Interviewer: The target is a DUF2249 domain-containing protein from Actinomycetes, possibly just one domain of it, and the binder is a nanobody.

Target sequence: MPHDLPLTEPGTHGCGCHDTGLPTLDARVIPGAIRHGAILGALSQVRPGAGMILVAPHDPLPLLAQVRETFGEGVEIGYVDREADLAAGDGVRVTLTKTHP

Starting design: QVQLAETGGGLVQPGGARTLSCAASESITNFHVMGWYRQAPGKPRELVAEIILGRMTLYGDSLKGRFTISRDNAANTVNLQMNNLAPEDTALYYCNAVWATDDYETHYWGQGTQVTVSS

This is the structural model for those sequences.
């Protein structure tokens, strides 16, 4: 498809539209029995150099430990704003980024 | 059960520096989070610094740049380096460790070590 412009200005995805522009997975609606597997599966499909945002009902420390064990340095873990999200009590936003080799 | 022991407190002159150390009764790698909190008289306890999953460091809003948290796995300690101390930093400093499940967090606290910055 030769038609594509790689980047459309008017701040296309530089538009700051919705912060990072990363796809968001809301784990609060995933049943607990399958939540970890669903999140790890989604993350496994994220391409190198890309990322996703996870919204968890509370600080997802056990899941993040599992991400570290499963992907090692292949995934960079961060928080959008851990203190604010915990204080608000309306979901904790975590960034999960696949690193480049 | 889990015991945390803080050391390094004491009297410090303004502008001074001090390193606090927290030793744990079991491996510090067993916890998801380890960190430091402080409480000044008449004020609520507040976050100073924490290390999440042994890698991610986060600091209280007003403390970034002056305080540094680090983990020493070989010594089994979590340390807080405090620089350019001011009277406002006078507080009881607590070590905290967190172990979590999907349903709840368990917090462990030390007894605290007093840091007093004379005016």
């Amino acid at each position: 498809m030769p038609h594509d412009l790689p980047l459309t200005e008017p701040g296309t995805h530089g538009c700051g539209c919705h912060d990072t522009g990363l796809p968001t997975l809301d784990a609060r609606v995933i049943p607990g029995a399958i939540r970890h597997g669903a999140i790890l599966g989604a993350l496994s499909q994220v391409r190198p150099g890309a990322g996703m945002i996870l919204v968890a009902p509370h600080d997802p420390l056990p899941l993040l430990a599992q991400v570290r064990e499963t992907f090692g340095e292949g995934v960079e873990i961060g928080y959008v704003d851990r203190e604010a999200d915990l204080a608000a009590g309306d979901g904790v936003r975590v960034t999960l980024t696949k690193t480049h080799p | 059960q889990v015991q945390l022991a803080e050391t390094g407190g004491g009297l410090v002159q303004p502008g001074g520096a001090r390193t606090l150390s927290c030793a744990a009764s079991e491996s510090i790698t067993n916890f998801h989070v380890m960190g430091w909190y402080r409480q000044a008289p008449g004020k609520p306890r507040e976050l100073v610094a924490e290390i999440i999953l042994g890698r991610m460091t986060l600091y209280g809003d007003s403390l970034k740049g002056r305080f540094t948290i680090s983990r020493d796995n070989a010594a089994n300690t979590v340390n807080l380096q405090m620089n350019n101390l001011a009277p406002e930093d006078t507080a009881l400093y607590y070590c905290n460790a967190v172990w979590a499940t999907d349903d709840y967090e368990t917090h462990y606290w030390g007894q605290g070590t007093q840091v007093t910055v004379s005016s």

How does this design sit on the target?

Designer: The structures and binding outcomes here are all computed predictions, not measured results. Numbering runs sequentially along each chain, with no antibody scheme.

The binder's H32 and V33 in CDR1 and A100 in CDR3 gather around L61, on a target helix. Also in CDR3, D102 hydrogen-bonds to the target's H36 and, through a backbone bond, to its H58. From CDR2, L53 rests against the target's L64 and A65, while I52 and M56 reach the strand carrying I77 and Y79. The target's R82 touches the binder's I52 and L58 and forms a salt bridge with its E50.

Interviewer: What happens with T101L, in the binder's CDR3?

Designer: T101 only grazes the target's P62. With leucine, the design ranks far worse than the parent, the best design so far, and no reliable binding pose emerges. So light a contact doesn't explain the loss, though threonine may help shape the loop.

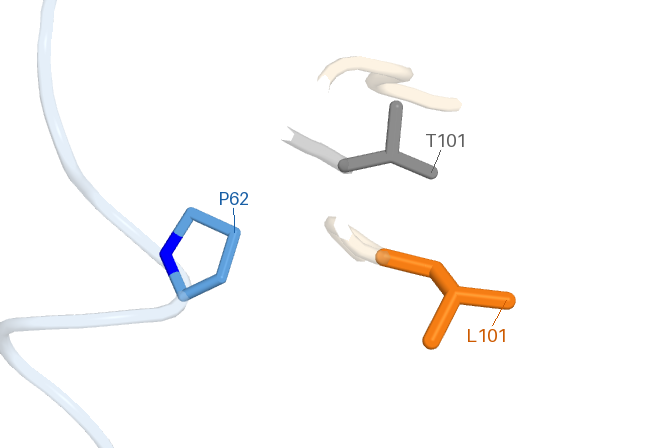
T101L beside the target's P62, with the old side chain gray, the new one orange and target residues blue. Here and below, any dashes link polar atoms that lie close in one sampled model; the text goes by what most predictions agree on, which may be fewer bonds.

Interviewer: And T101F?

Designer: This replaces the same glancing contact with P62, and it too is strongly disfavored by the calculation. The binder has no dependable placement. Both replacements are larger and lack threonine's hydroxyl, so either bulk or lost polarity could be responsible.

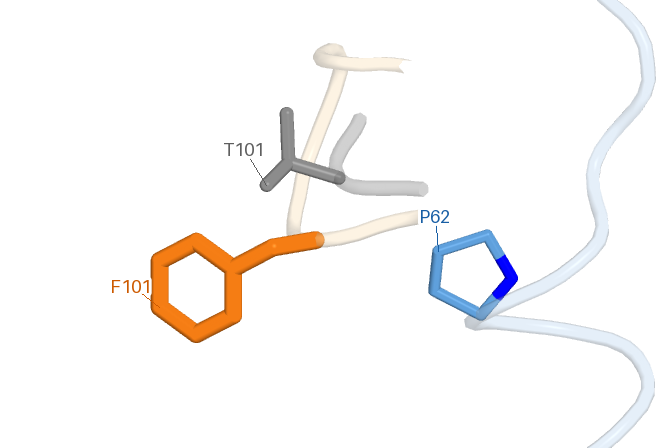
T101F near the target's P62.

Interviewer: What about I52Y together with V98T?

Designer: The binder's I52 lies against the target's Y79 and R82, and its V98 brushes the target's L61. The pair ranks far below the parent, with no convincing pose. Tyrosine might crowd the interface, or threonine might disturb the base of CDR3, but this design can't separate them.

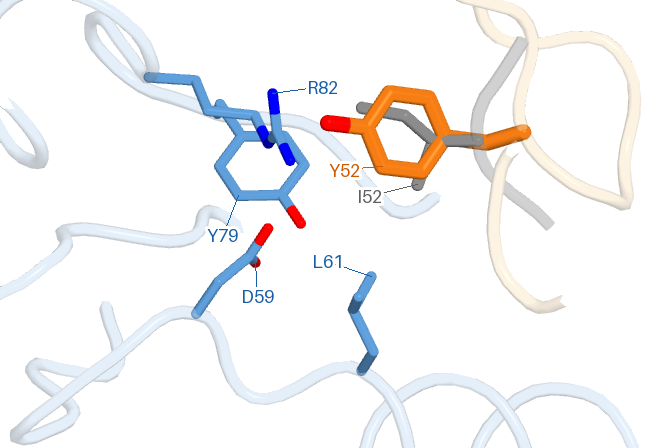
I52Y laid onto the parent's pose, with the target's D59, L61, Y79 and R82.

Interviewer: How does reversing a charge with E105K go?

Designer: The binder's E105, in CDR3, sits close to the target's D59, and both are negative. Predicted affinity falls sharply, and the model can't settle on a pose. Simple charge matching would suggest the opposite, so the glutamate may have a role that its target contacts don't reveal.

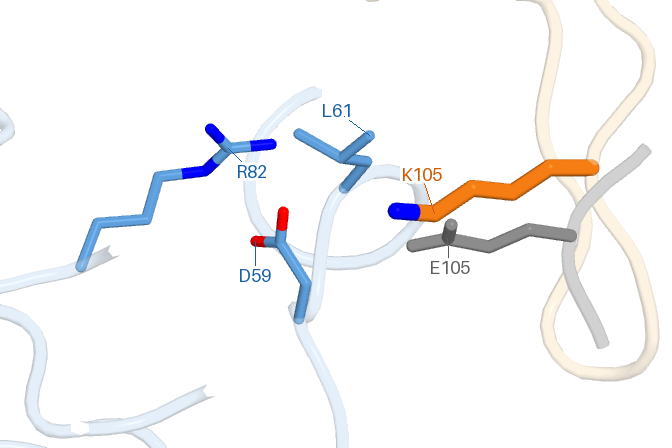
E105K with the target's D59, L61 and R82.

Interviewer: What does D103N do, in the same loop?

Designer: D103 has no lasting contact with the target. The ranking is essentially unchanged, so the parent stays. Asparagine makes no steady contact either, although the binder's M56 now touches the target's G78. The charge at 103 appears dispensable.

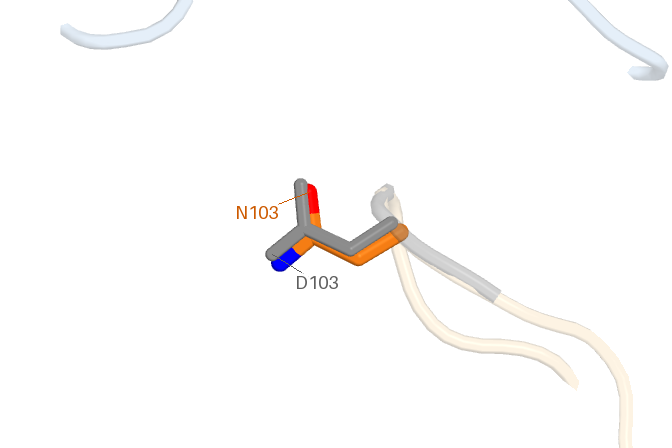
D103N, with no target residue near enough to draw.

Interviewer: And E50Q combined with D103H?

Designer: The binder's E50 forms the salt bridge with the target's R82, while D103 is free of steady contacts. The modelled interaction gets much weaker, and the pose becomes uncertain. Losing the bridge is a plausible cause, since asparagine is tolerated at 103, but histidine could do harm of its own.

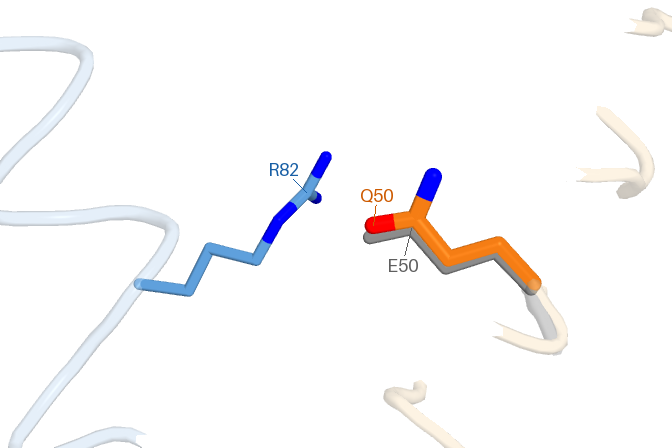
E50Q laid onto the parent's pose, beside the target's R82.

Interviewer: What about R55Q, in CDR2?

Designer: The binder's R55 forms a salt bridge with the target's E73 but also lies near the target's R68, another positive charge. This design ranks about level with the parent and isn't kept. Glutamine hydrogen-bonds to R68. That bond and the relief of repulsion may roughly offset the lost bridge.

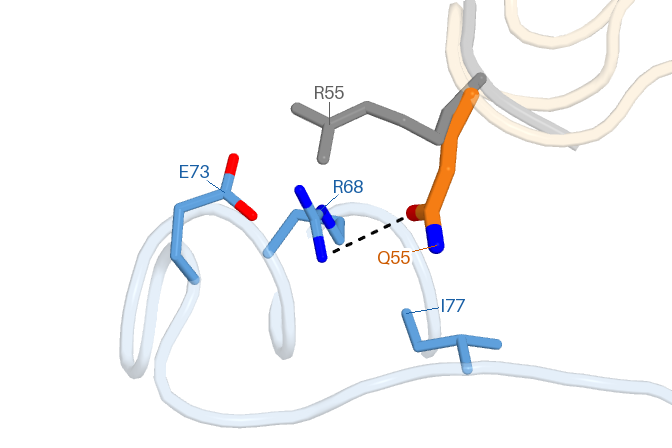
R55Q among the target's R68, E73 and I77.

Interviewer: And R55E?

Designer: It removes the same arginine from between the target's E73 and R68. Predicted affinity rises, and this design becomes the parent. Glutamate forms a salt bridge with R68. Turning that repulsion into an attraction probably gives more than glutamine's neutral hydrogen bond can.

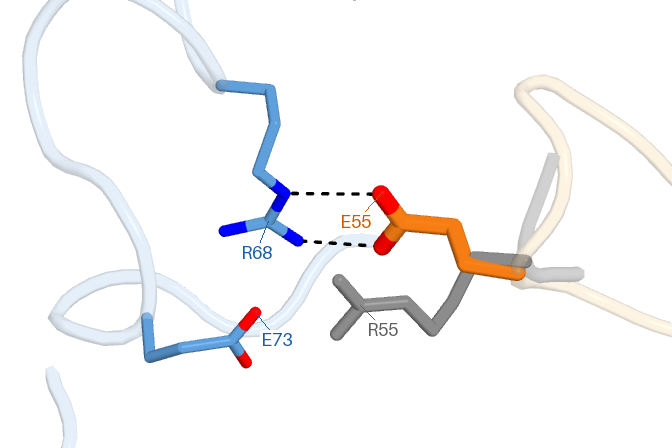
R55E with the target's R68 and E73.

Interviewer: How does V33W fare in CDR1?

Designer: The binder's V33 sits against the target's L61. The calculation strongly disfavors tryptophan and finds no trustworthy pose. Several binder side chains already surround L61, so there is probably no room for a double ring.

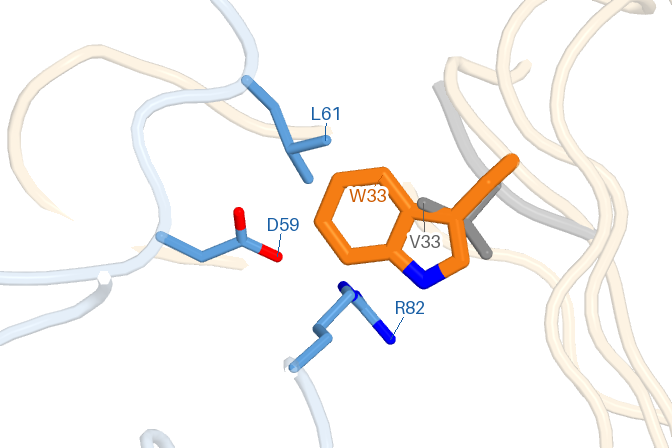
V33W laid onto the parent's pose, with the target's D59, L61 and R82.

Interviewer: What happens with E105F?

Designer: This again replaces the binder's glutamate near the target's D59, and the design ranks far worse. Phenylalanine does lie against the target's D59 and L61, so added contact doesn't guarantee a better design. With lysine also disfavored, I suspect the glutamate supports the binder's loop conformation, but the contacts leave that unexplained.

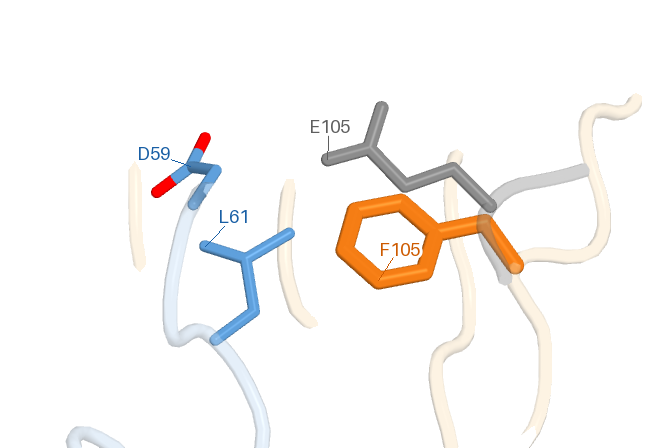
E105F beside the target's D59 and L61.

Interviewer: And M56Y, in CDR2?

Designer: The binder's M56 lies across I77 and Y79 on the target's strand. With tyrosine, the modelled interaction is much weaker. The ring keeps contact with I77 but loses Y79. A rigid aromatic side chain may be unable to follow this surface as methionine does.

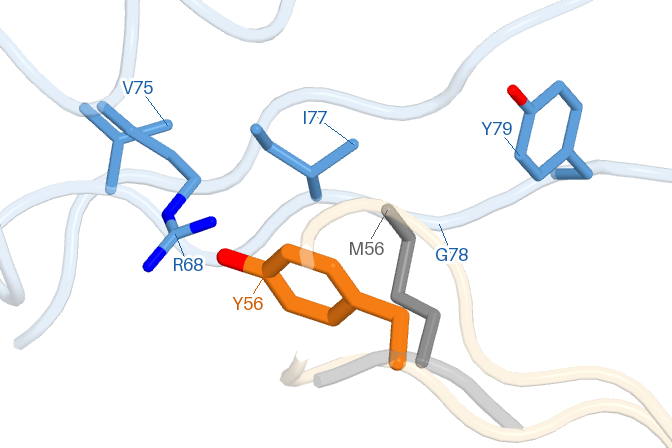
M56Y with the target's R68, V75, I77, G78 and Y79.

Interviewer: What comes of pairing I52V with L58I?

Designer: The binder's I52 touches the target's Y79 and R82, and its L58 also touches R82. Predicted affinity holds about steady, and the parent is retained. Valine keeps Y79 but no longer reaches R82, while isoleucine at 58 still does. Modest aliphatic swaps seem tolerable here, at least together.

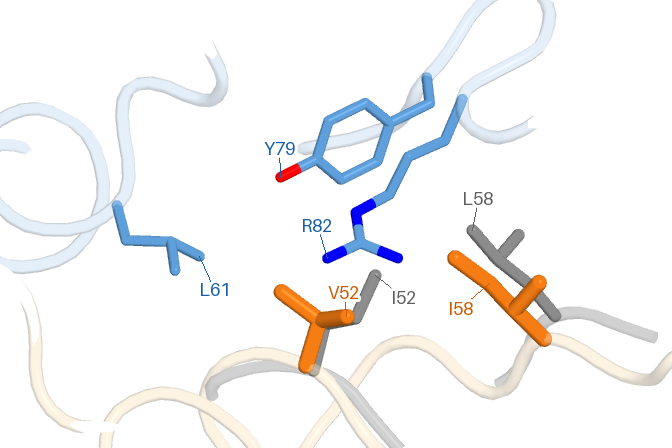
I52V and L58I with the target's L61, Y79 and R82.

Interviewer: What about G54K?

Designer: The binder's G54, in CDR2, has no regular partner on the target. The calculation shows no real preference, so the mutation isn't carried forward. Lysine finds no partner either, and probably points into solvent.

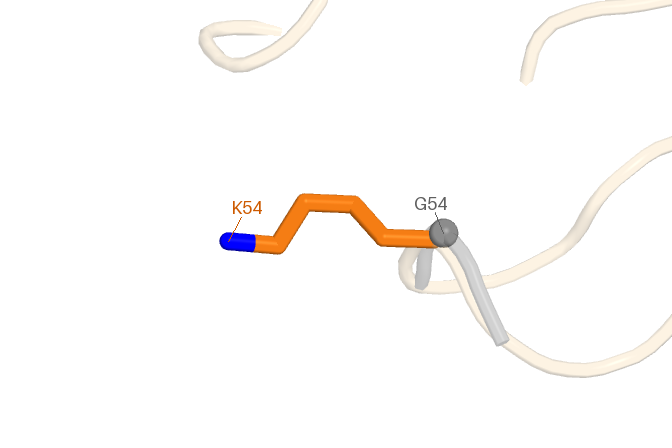
G54K, with no target residue close enough to show.

Interviewer: And M56L?

Designer: We start again from the methionine spanning the target's I77 and Y79. Leucine is favored by the calculation and joins E55 in the new parent. It rests against Y79, without a steady contact to I77, so the gain isn't from touching more. Leucine is compact and less flexible than methionine, and may fit the strand at a smaller cost in ordering.

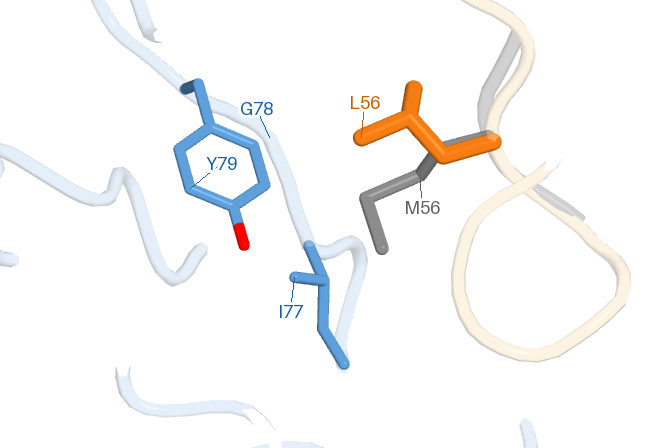
M56L beside the target's I77, G78 and Y79.

Interviewer: What does I52Y do on its own?

Designer: It replaces the binder's isoleucine against the target's Y79 and R82. The design ranks far below the parent and has no credible pose. So tyrosine is enough to cause a large loss without V98T, at least in this parent. Since valine was tolerated alongside L58I, I infer that the space suits a small aliphatic side chain.

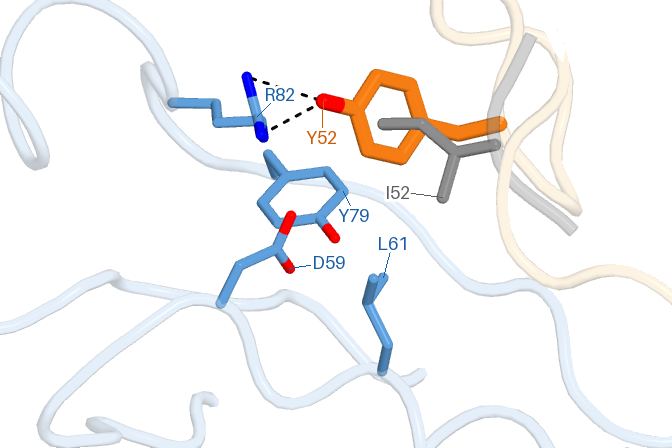
I52Y with the target's D59, L61, Y79 and R82.

Interviewer: How about V33I with L58E?

Designer: The binder's V33 touches the target's L61, and its L58 lies along the target's R82. The modelled interaction gets stronger, and both mutations enter the parent. I33 stays against L61, while E58 keeps the contact with R82 and adds a salt bridge to it. The binder's L56 also picks up the target's I77. The bridge could help, as could a slightly fuller fit at L61, but neither mutation is tested alone.

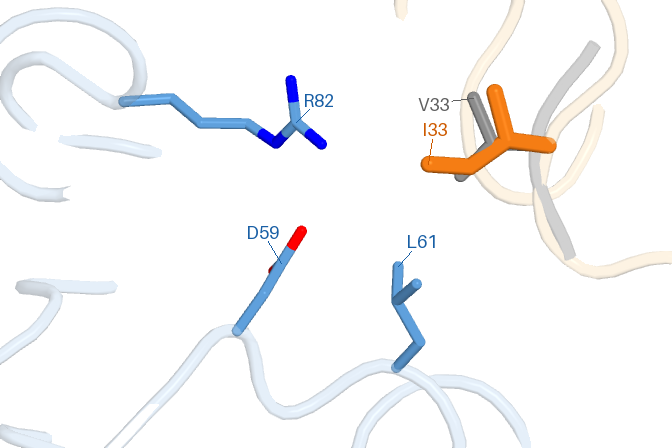
V33I with the target's D59, L61 and R82.

Interviewer: And I33V together with L56F?

Designer: In the parent, the binder's I33 meets the target's L61, and its L56 covers I77 and Y79. Predicted affinity falls, so the parent stands. Valine and phenylalanine keep those same partners, and the binder's E58 now comes near the target's E83, a like charge. The smaller residue at 33, the ring at 56 or that repulsion could each contribute.

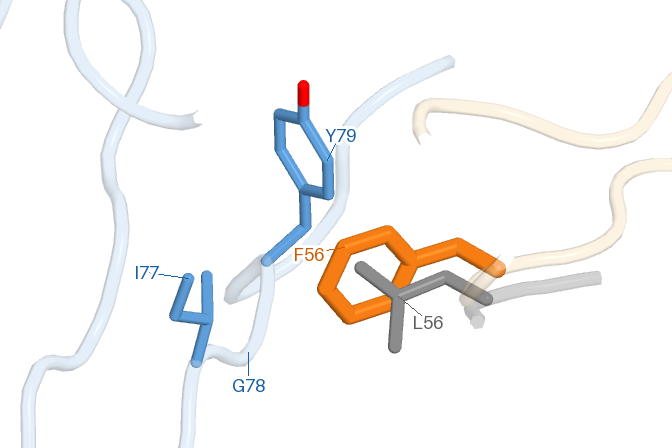
L56F with the target's I77, G78 and Y79.

Interviewer: What happens with E55M?

Designer: The binder's E55 holds the salt bridge to the target's R68. Methionine ranks worse. It lies against the target's R68 and I77, but that nonpolar contact apparently can't replace the charge pair. This fits with glutamate being favored over both arginine and glutamine.

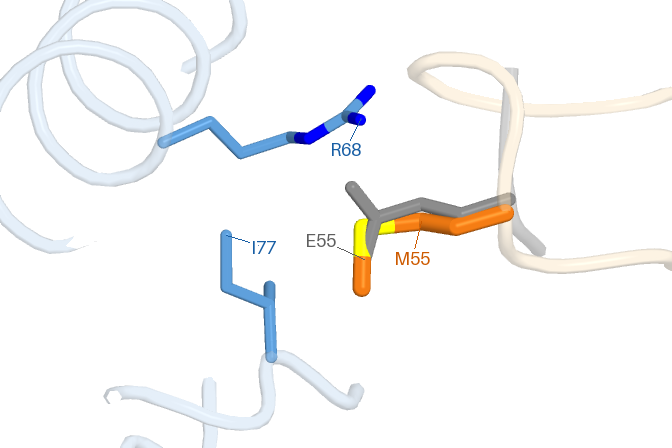
E55M beside the target's R68 and I77.

Interviewer: And A100T, in CDR3?

Designer: The binder's A100 nestles against the target's L61 and P62. Predicted affinity drops steeply. Although threonine is larger, it only skims those residues, which suggests that its branched side chain pushes the loop away from a close fit.

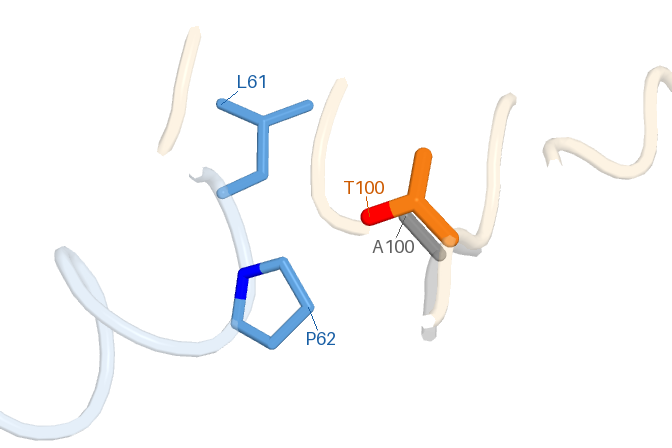
A100T with the target's L61 and P62.

Interviewer: Which design comes out best overall?

Designer: The one carrying V33I, R55E, M56L and L58E. It ranks far better than the start and has a confidently predicted interface, though whether it really binds is unknown.

Final design: QVQLAETGGGLVQPGGARTLSCAASESITNFHIMGWYRQAPGKPRELVAEIILGELTEYGDSLKGRFTISRDNAANTVNLQMNNLAPEDTALYYCNAVWATDDYETHYWGQGTQVTVSS

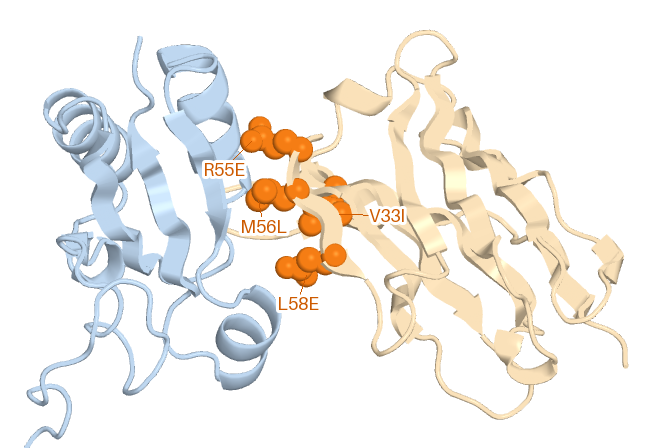
The final complex, with the target pale blue, the binder pale orange and the side chains that differ from the start as orange spheres.

Interviewer: What does this target want from a binder?

Designer: The predictions favor a close nonpolar fit, flanked by acidic side chains that meet the target's arginines. Around the target's L61 and P62, that means alanine at binder position 100 and a modest aliphatic residue at 33, with isoleucine in the best design. Along the target's I77, Y79 and R82, they favor leucine at binder position 56 and a small aliphatic residue at 52. Glutamate at binder position 55 pairs with the target's R68. Glutamates at 50 and 58 pair with its R82, though both were changed only alongside other mutations.

The binder's H32 and L53 against the target's helix, and its D102 bonding to the target's H36 and H58, persist in the best design but were never varied. Binder positions 54 and 103 look tolerant of the single swaps tried, with no predicted gain.

The calculation argues against large aromatic rings at binder positions 33, 52 and 56, and against enlarging A100. It also favors keeping the binder's T101 and E105, even though one hardly touches the target and the other sits beside a like charge.